Substitutions in a nanobody against a nucleotidyltransferase-like protein

The target is the nucleotidyltransferase-like protein from Schleiferia thermophila: MIFGISYSIPEVILKLSEINESTALLAGKYHDVQYLCSFFKVKVLYLVGSAARAQHQQGEDFDFLVDFTENNPDERAKLLIALKNQLNSLFNIHIDLYEINDPEVEQPIHHKSEKILIYRK

The starting nanobody, numbered sequentially along its chain like the target: QVQLQESGGGLVQAGGSLRLSCAASGTTISNKTMGWYRQAPGKEREFVATISGDGGAYYADSVKGRFTISRDNAKNTVYLQMNSLKPEDTAVYYCAVKFVRLGFSYYWGQGTQVTVSS

Predicted starting complex, target first:
Amino acid sequence: MIFGISYSIPEVILKLSEINESTALLAGKYHDVQYLCSFFKVKVLYLVGSAARAQHQQGEDFDFLVDFTENNPDERAKLLIALKNQLNSLFNIHIDLYEINDPEVEQPIHHKSEKILIYRK
Amino acid sequence: QVQLQESGGGLVQAGGSLRLSCAASGTTISNKTMGWYRQAPGKEREFVATISGDGGAYYADSVKGRFTISRDNAKNTVYLQMNSLKPEDTAVYYCAVKFVRLGFSYYWGQGTQVTVSS
Repeated sequence: MIFGISYSIPEVILKLSEINESTALLAGKYHDVQYLCSFFKVKVLYLVGSAARAQHQQGEDFDFLVDFTENNPDERAKLLIALKNQLNSLFNIHIDLYEINDPEVEQPIHHKSEKILIYRK
Repeated sequence: QVQLQESGGGLVQAGGSLRLSCAASGTTISNKTMGWYRQAPGKEREFVATISGDGGAYYADSVKGRFTISRDNAKNTVYLQMNSLKPEDTAVYYCAVKFVRLGFSYYWGQGTQVTVSS
């Protein structure tokens, strides 16, 4: 326990529910997402893109950035595919899932204000 | 630089079909998420369909079973096959490409008008 801070799943759910429809959908399934993250060795997961900007519409994809505790690149690639498939199945929409260090990902400065922490180990 | 050129719009009677095309230049689309959106007069632009780099297709509930998105990577082109058209499908239809490097933002085409008469 960190001083003055309780781990507050209900507070995370409430905040996600208040931002937009996409984060409300995520809030409704956050226990499943946390289980998947733990199972697939996720170190951190961020929601990004239109959902993080409160612009997401029904049926649009969710965009995530992930970092794994696994250090082997080939094993991380397998984890990435597996996690993407499970999230896709969970939400029944397309999931764009990229590693934080993927060279296709925007430089971090722009992403700071446009990402929402979903999971941290 | 990047250009998305929509074509195939027009006037069609309810129950009819149209096929929209979106030719991209200035970028390759083969590994990118592409989409179709539409905007009716007085309304906000709304999501219609997306197709992922790996070929997975997803649709708004209002068009499922009637619209099909596809891509031809060799022609750098995305299509929207629209069947069983309804007057409420009347809108300007926009092609879009998602750029991960732009914070997962879409770049938009010019749009093509689709009008469905009753």

All structures and binding effects here are computed estimates that await experimental confirmation.

1. True or false: R101->H with L102->N would cost the binder some of its binding. Prediction: false; binding is retained, with no gain to displace the starting design. In CDR3, R101 packs against target E104 and hydrogen-bonds to the backbone of P103. Histidine gives up both but keeps the backbone-to-backbone hydrogen bond with E104, suggesting that the main chain matters more here. Binder position 102 only grazes target E106, before and after.

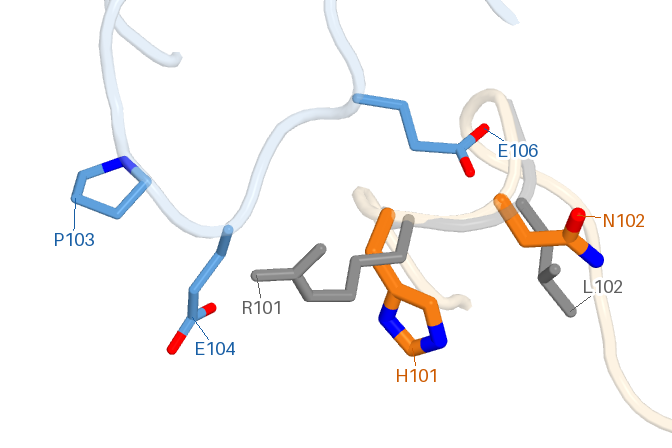
R101->H and L102->N near target P103, E104 and E106, with old side chains in gray, new ones in orange and target residues in blue. In every panel, a dashed line is a polar contact in that particular model; the text counts only contacts that most of the models share.

2. Does T33->Y with R101->F do anything to binding at all? Prediction: yes, it weakens it greatly. T33, in CDR1, hydrogen-bonds to target D96, while R101 lies along P103 and E104. The variant cannot be placed reliably, so its contacts are unknown. Bulky rings may fit poorly against these acidic surroundings, but neither substitution is tested alone.

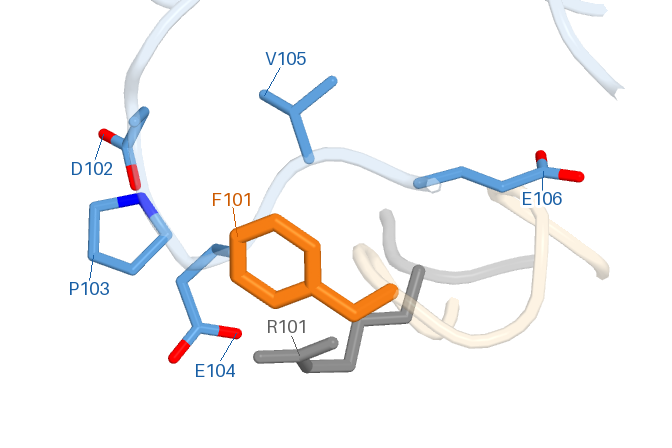
R101->F beside target residues D102 to E106, with the variant laid onto the earlier design's pose.

3. What happens to binding if we go with L102->R? Prediction: it is roughly unchanged, and the running best stands. Arginine could in principle pair with target E106, yet it merely brushes that residue, as leucine does. Elsewhere, binder S105 loses its hydrogen bond to target R53. With asparagine also tolerated, position 102 looks peripheral.

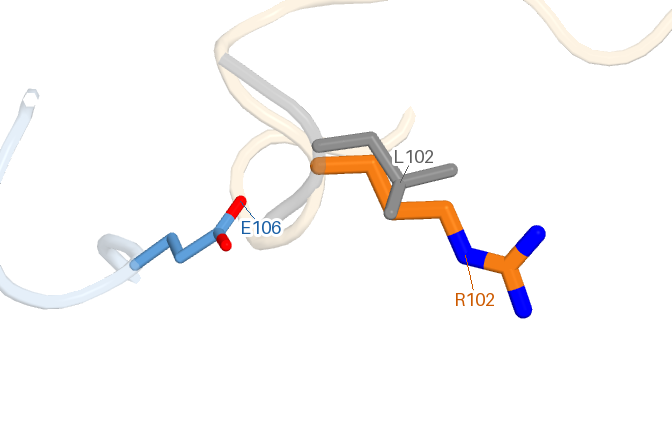
L102->R beside target E106.

4. Evaluate the effect of Y59->F, K98->H and G103->F on affinity. Prediction: affinity falls sharply. Y59, in CDR2, hardly meets target G59. In CDR3, however, K98 forms salt bridges with target D61, D63 and D96, and the backbone of G103 hydrogen-bonds to target R53. No dependable pose emerges for the variant. Histidine, shorter and mostly uncharged, is probably a poor substitute among those aspartates, though a ring replacing glycine could also be responsible.

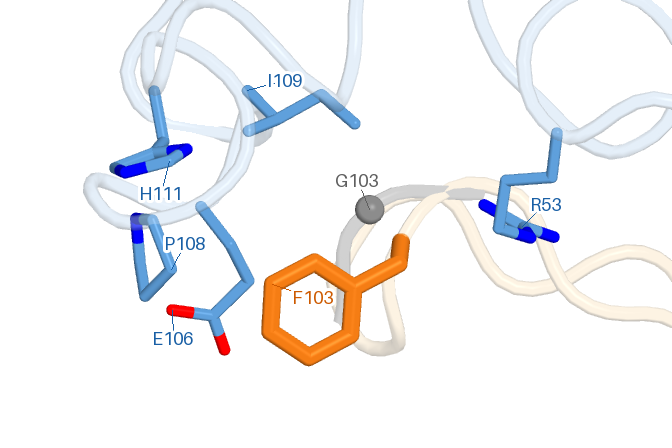
G103->F with target R53, E106, P108, I109 and H111.

5. In terms of binding, is the variant with Y59->H, V100->F and L102->I an improvement or a regression over the running best? Prediction: a large regression. Binder positions 59 and 102 make only glancing contact, whereas V100, in CDR3, nestles against target Y98, E104 and V105. Phenylalanine may be too large there, but the variant's placement is too uncertain to show it, and the substitutions come together.

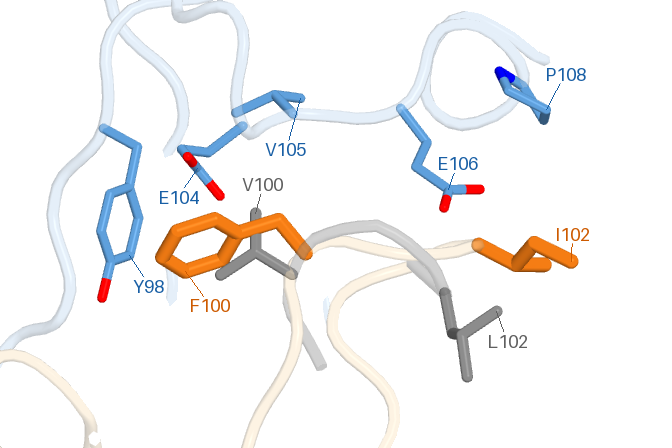
V100->F and L102->I near target Y98, E104, V105 and E106.

6. Claim: the variant with Y58->D and Y106->F is a better binder than the running best. Agree or disagree? Prediction: disagree; it binds worse. Y58, in CDR2, hydrogen-bonds to target N88 and rests on I93 and H94, while Y106, in CDR3, skims target E60 and D61. The new contacts cannot be read with confidence. Adding negative charge near an acidic surface may hurt, although Y106->F could contribute.

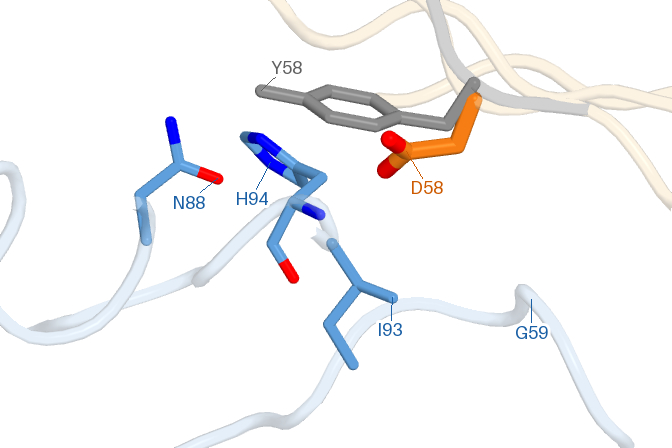
Y58->D near target G59, N88, I93 and H94, with the variant laid onto the earlier design's pose.

7. True or false: S52->H with S105->R would cost the binder some of its binding. Prediction: false; it gains binding and becomes the running best. In CDR2, H52 keeps serine's contact with target H94 and also reaches target D61. In CDR3, R105 trades serine's hydrogen bond to target R53 for packing against it, and forms a salt bridge with E114 in a target helix. That bridge plausibly offsets the like charge of R53, though either substitution may supply the gain. Elsewhere, binder F47 gains contact with target Q58, and binder T33 loses its bond to D96.

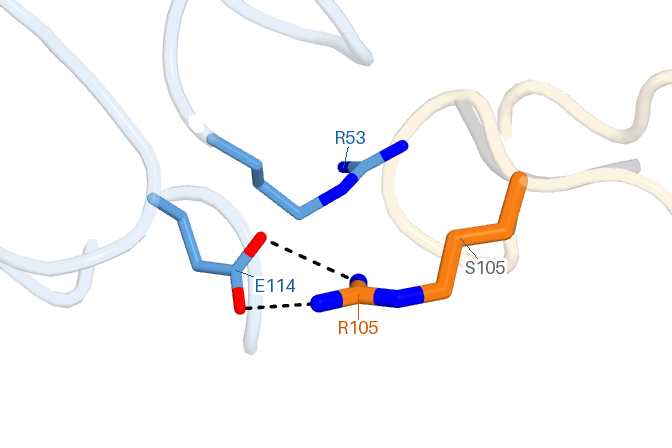
S105->R with target R53 and E114.

8. Does combining T50->L, H52->N and R105->L do anything to binding at all? Prediction: yes, it weakens it severely, and the variant finds no convincing pose. T50, in CDR2, has no lasting target contact to lose. Asparagine, however, removes the ring lying on target D61 and H94, and leucine cannot form a salt bridge with E114. Either loss could matter, as could extra bulk at binder position 50.

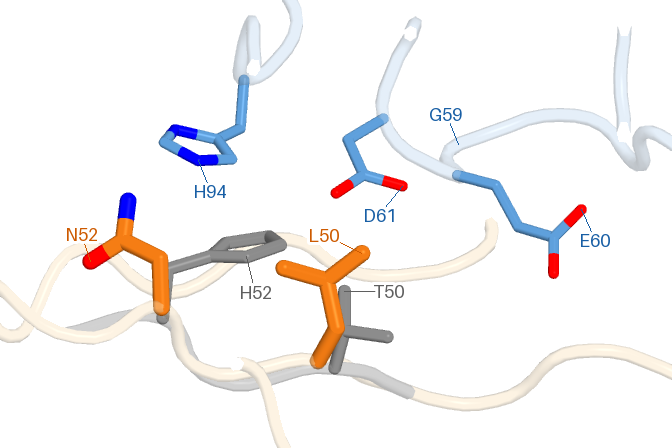
H52->N and T50->L near target G59, E60, D61 and H94.

9. What happens to binding if we go with K32->R, G56->S and V100->P? Prediction: it improves, giving a new running best. Position 32, in CDR1, makes no persistent contact with either side chain, and S56, in CDR2, just reaches target H94. P100 keeps valine's packing on target Y98 but drops that on E104 and V105. These contacts do not explain the gain. Proline might stiffen CDR3 in a useful shape, but it is not tested alone.

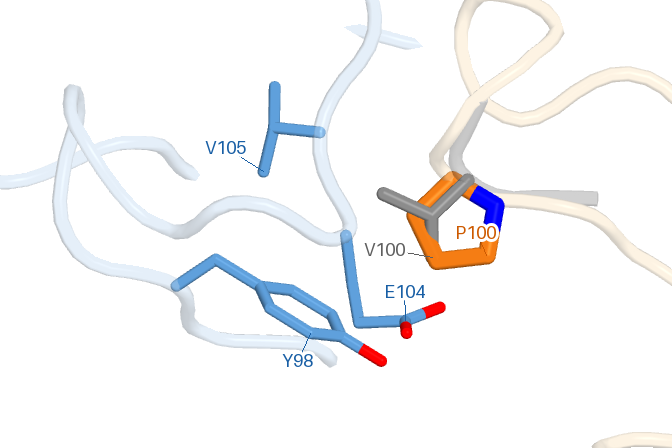
V100->P with target Y98, E104 and V105.

10. Evaluate the effect of T33->N on affinity. Prediction: there is no discernible effect, so T33 stays. Threonine by now sits at the fringe of target D61 and D96, and asparagine's amide hydrogen-bonds to both. Binder R32 also gains a salt bridge with target E104, while binder H52 loses its packing on target D61. New hydrogen bonds need not pay, perhaps because they replace bonds to water.

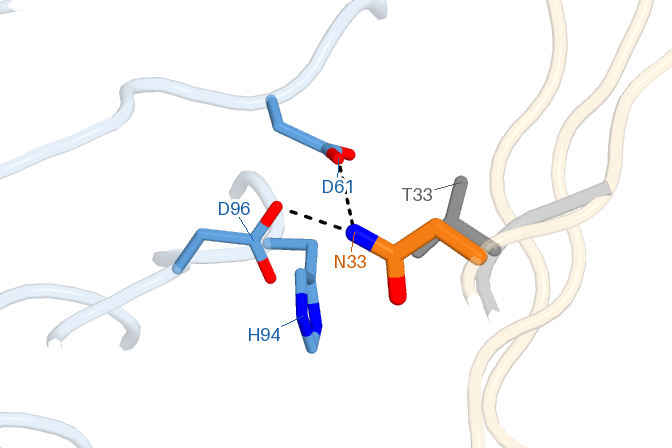
T33->N with target D61, H94 and D96.

11. In terms of binding, is the Y58->A variant an improvement or a regression over the running best? Prediction: an improvement, and it is carried forward. Tyrosine's packing on target I93 and H94 disappears, and alanine only grazes target G59. Binder R32 gains the salt bridge with E104, and binder F47 loses contact with Q58. Removing the ring may let the binder settle differently. The bridge alone is an incomplete explanation, since it also appears with T33->N for no predicted gain.

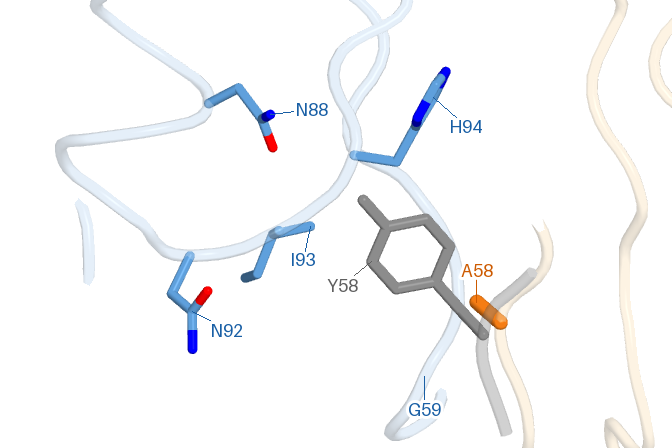
Y58->A near target G59, N88, I93 and H94.

12. Claim: the variant with S56->G, K98->T and G103->D is a better binder than the running best. Agree or disagree? Prediction: disagree; it binds far worse. Losing S56 removes only a marginal contact with target H94. Threonine, though, cannot replace lysine's salt bridges to target D61, D63 and D96, and aspartate adds bulk and charge where glycine's backbone bonds to target R53 and E106. As in variant 4, changing binder positions 98 and 103 together leaves no trustworthy pose, so their effects remain entangled.

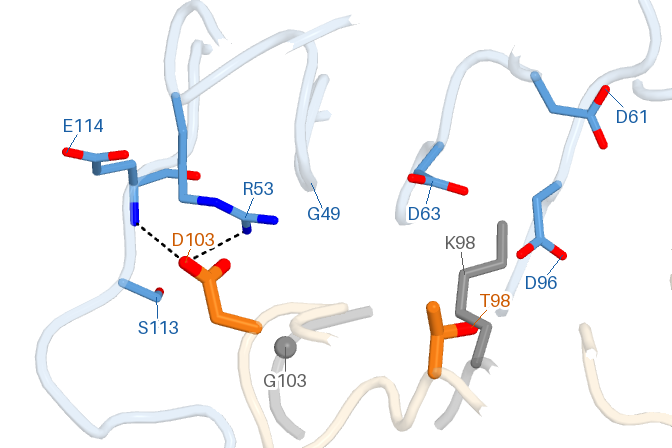
G103->D and K98->T near target R53, D61, D63, D96 and E114.

13. True or false: D54->Y would cost the binder some of its binding. Prediction: true, binding is lost in part, and D54 stays. This CDR2 aspartate bridges to target K84 in the starting design, but in the running best it only brushes H94. Tyrosine finds no stable partner. So small a change in contacts does not explain the loss; aspartate may help the loop hold its shape.

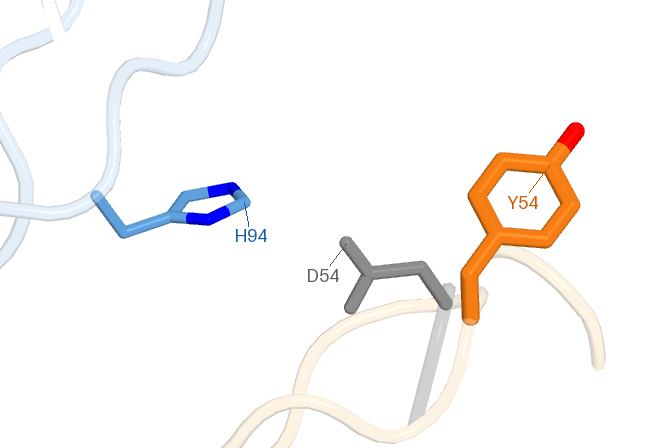
D54->Y near target H94.

14. Does Y59->H with P100->E do anything to binding at all? Prediction: yes, it weakens it. H59 loses tyrosine's faint contact with target Q58 and G59. E100 hydrogen-bonds to target Y98 and packs against Y98 and E104, but brings negative charge close to D96 and E104. Proline's backbone bond to target E106 goes, as does binder R32's bridge to E104. Repulsion is a plausible cause, though Y59->H may share the blame.

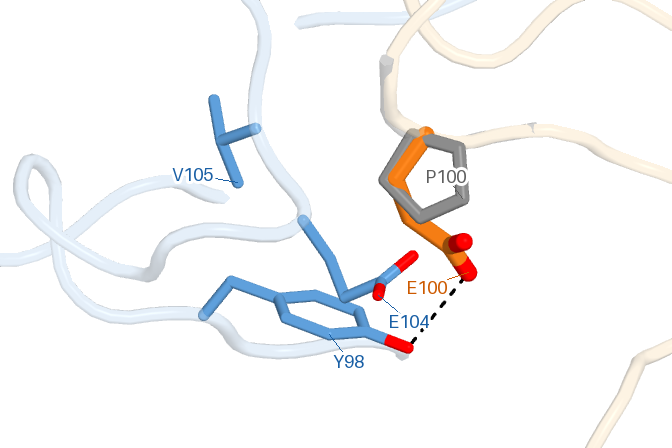
P100->E with target Y98, E104 and V105.

15. What happens to binding if we go with N31->T? Prediction: nothing really, and the running best keeps N31. Neither side chain at this CDR1 position holds a contact with the target, so exchanging one small polar residue for another presumably leaves the interface undisturbed.

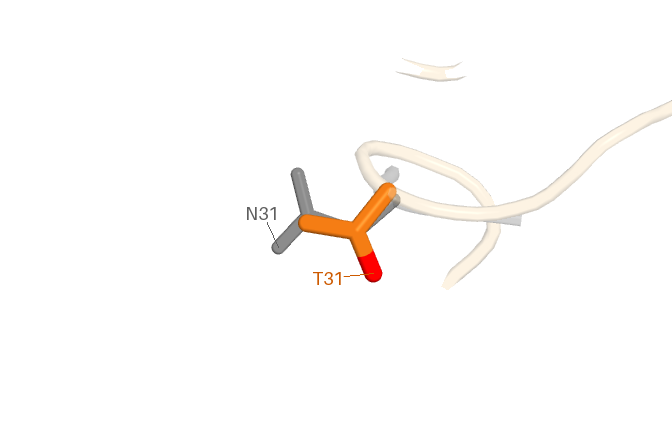
N31->T, with no target residue close enough to be drawn.

16. Evaluate the effect of T33->W, A58->F and F104->L on affinity. Prediction: affinity decreases steeply. W33 packs along target G59, E60 and D61 and bonds to the G59 backbone, while F58 finds no steady partner. In CDR3, F104 lies on target V48, D63, L65 and Y98; leucine loses L65 but adds G49 and I109, plus a backbone bond to R53. The binder shifts, breaking the hydrogen bonds from framework Y37 to target E60 and framework R45 to target Q57, along with binder R32's bridge. Tryptophan may wedge the binder out of place, but no substitution is isolated.

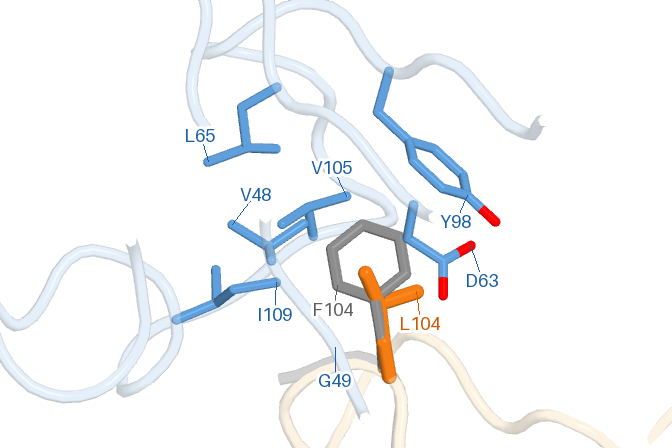
F104->L among target V48, G49, D63, L65, Y98 and I109.

17. In terms of binding, is the variant with P100->K and G103->A an improvement or a regression over the running best? Prediction: a regression. K100 forms salt bridges with target D102 and E104 and packs on Y98, E104 and V105. Yet binder positions 100 and 103 both lose their backbone bonds to target E106, and binder R32 loses E104. Variants with either charge at position 100 fare worse, suggesting that loop shape may count for more than charge, although each carries another substitution.

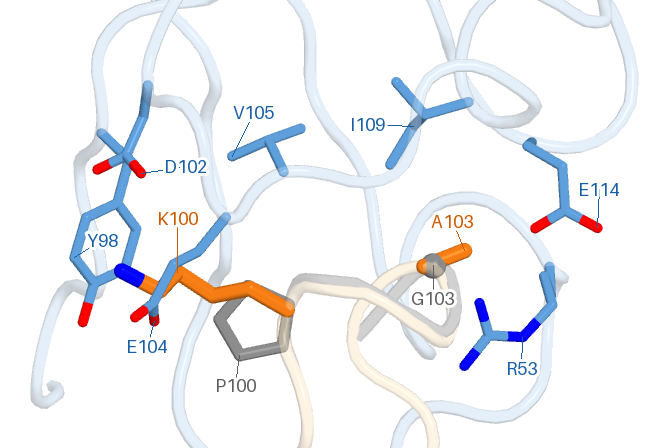
P100->K and G103->A near target R53, Y98, D102, E104 and V105.

18. Claim: the variant with R105->Q and Y106->K is a better binder than the running best. Agree or disagree? Prediction: disagree; it binds worse. Glutamine avoids the like charge of target R53, but scarcely contacts that residue and gives up the salt bridge with E114. K106 gains a bridge to target E60, where tyrosine has no steady contact. The exchange suggests that arginine's contacts are worth more, though Y106->K could carry its own cost.

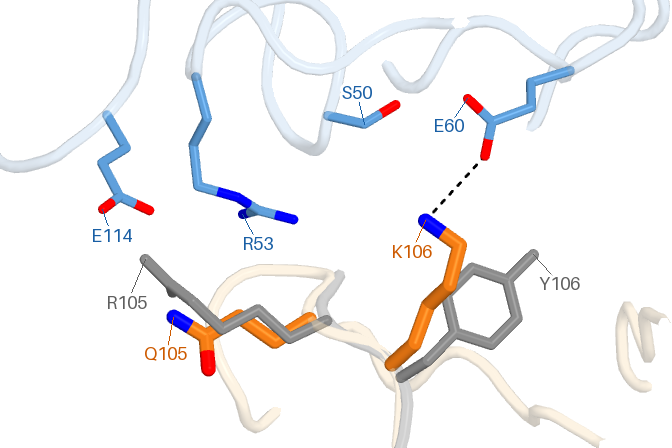
R105->Q and Y106->K near target R53, E60 and E114.

The overall best is variant 11, predicted to bind far better than the starting design. It carries K32->R, S52->H, G56->S, Y58->A, V100->P and S105->R, and its modelled interface is confident: QVQLQESGGGLVQAGGSLRLSCAASGTTISNRTMGWYRQAPGKEREFVATIHGDGSAAYADSVKGRFTISRDNAKNTVYLQMNSLKPEDTAVYYCAVKFPRLGFRYYWGQGTQVTVSS

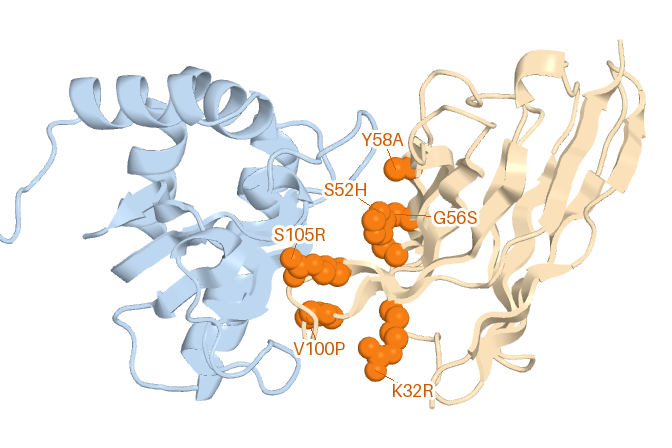
The whole final complex, with the target in pale blue, the binder in pale orange and side chains that differ from the start as orange spheres.

What does this target want from a binder? The predictions favor positive side chains at particular acidic sites: K98 among target D61, D63 and D96, R105 reaching E114, and R32 reaching E104. They favor aromatic F104 against target V48, L65 and Y98, and a compact, uncharged residue, here proline, at position 100. Binder P100, R101 and G103 supply backbone bonds to the target's P103 to E106 loop, with G103 also holding R53. Framework Y37, R45, F47 and D61 grip the target's Q57 to E60 loop. In CDR2, the favored arrangement has H52 against target H94, aspartate at 54 and a small alanine at 58, while binder positions 31 and 102 tolerate the changes tried.

The predictions discourage large rings at binder positions 33, 54 and 100, any side chain at 103, and removing the positive charge at 98 or 105. Most of these warnings rest on combined substitutions, so they are less certain than the single-substitution results at 54 and 58. Throughout, added contacts alone are no guarantee of better predicted binding.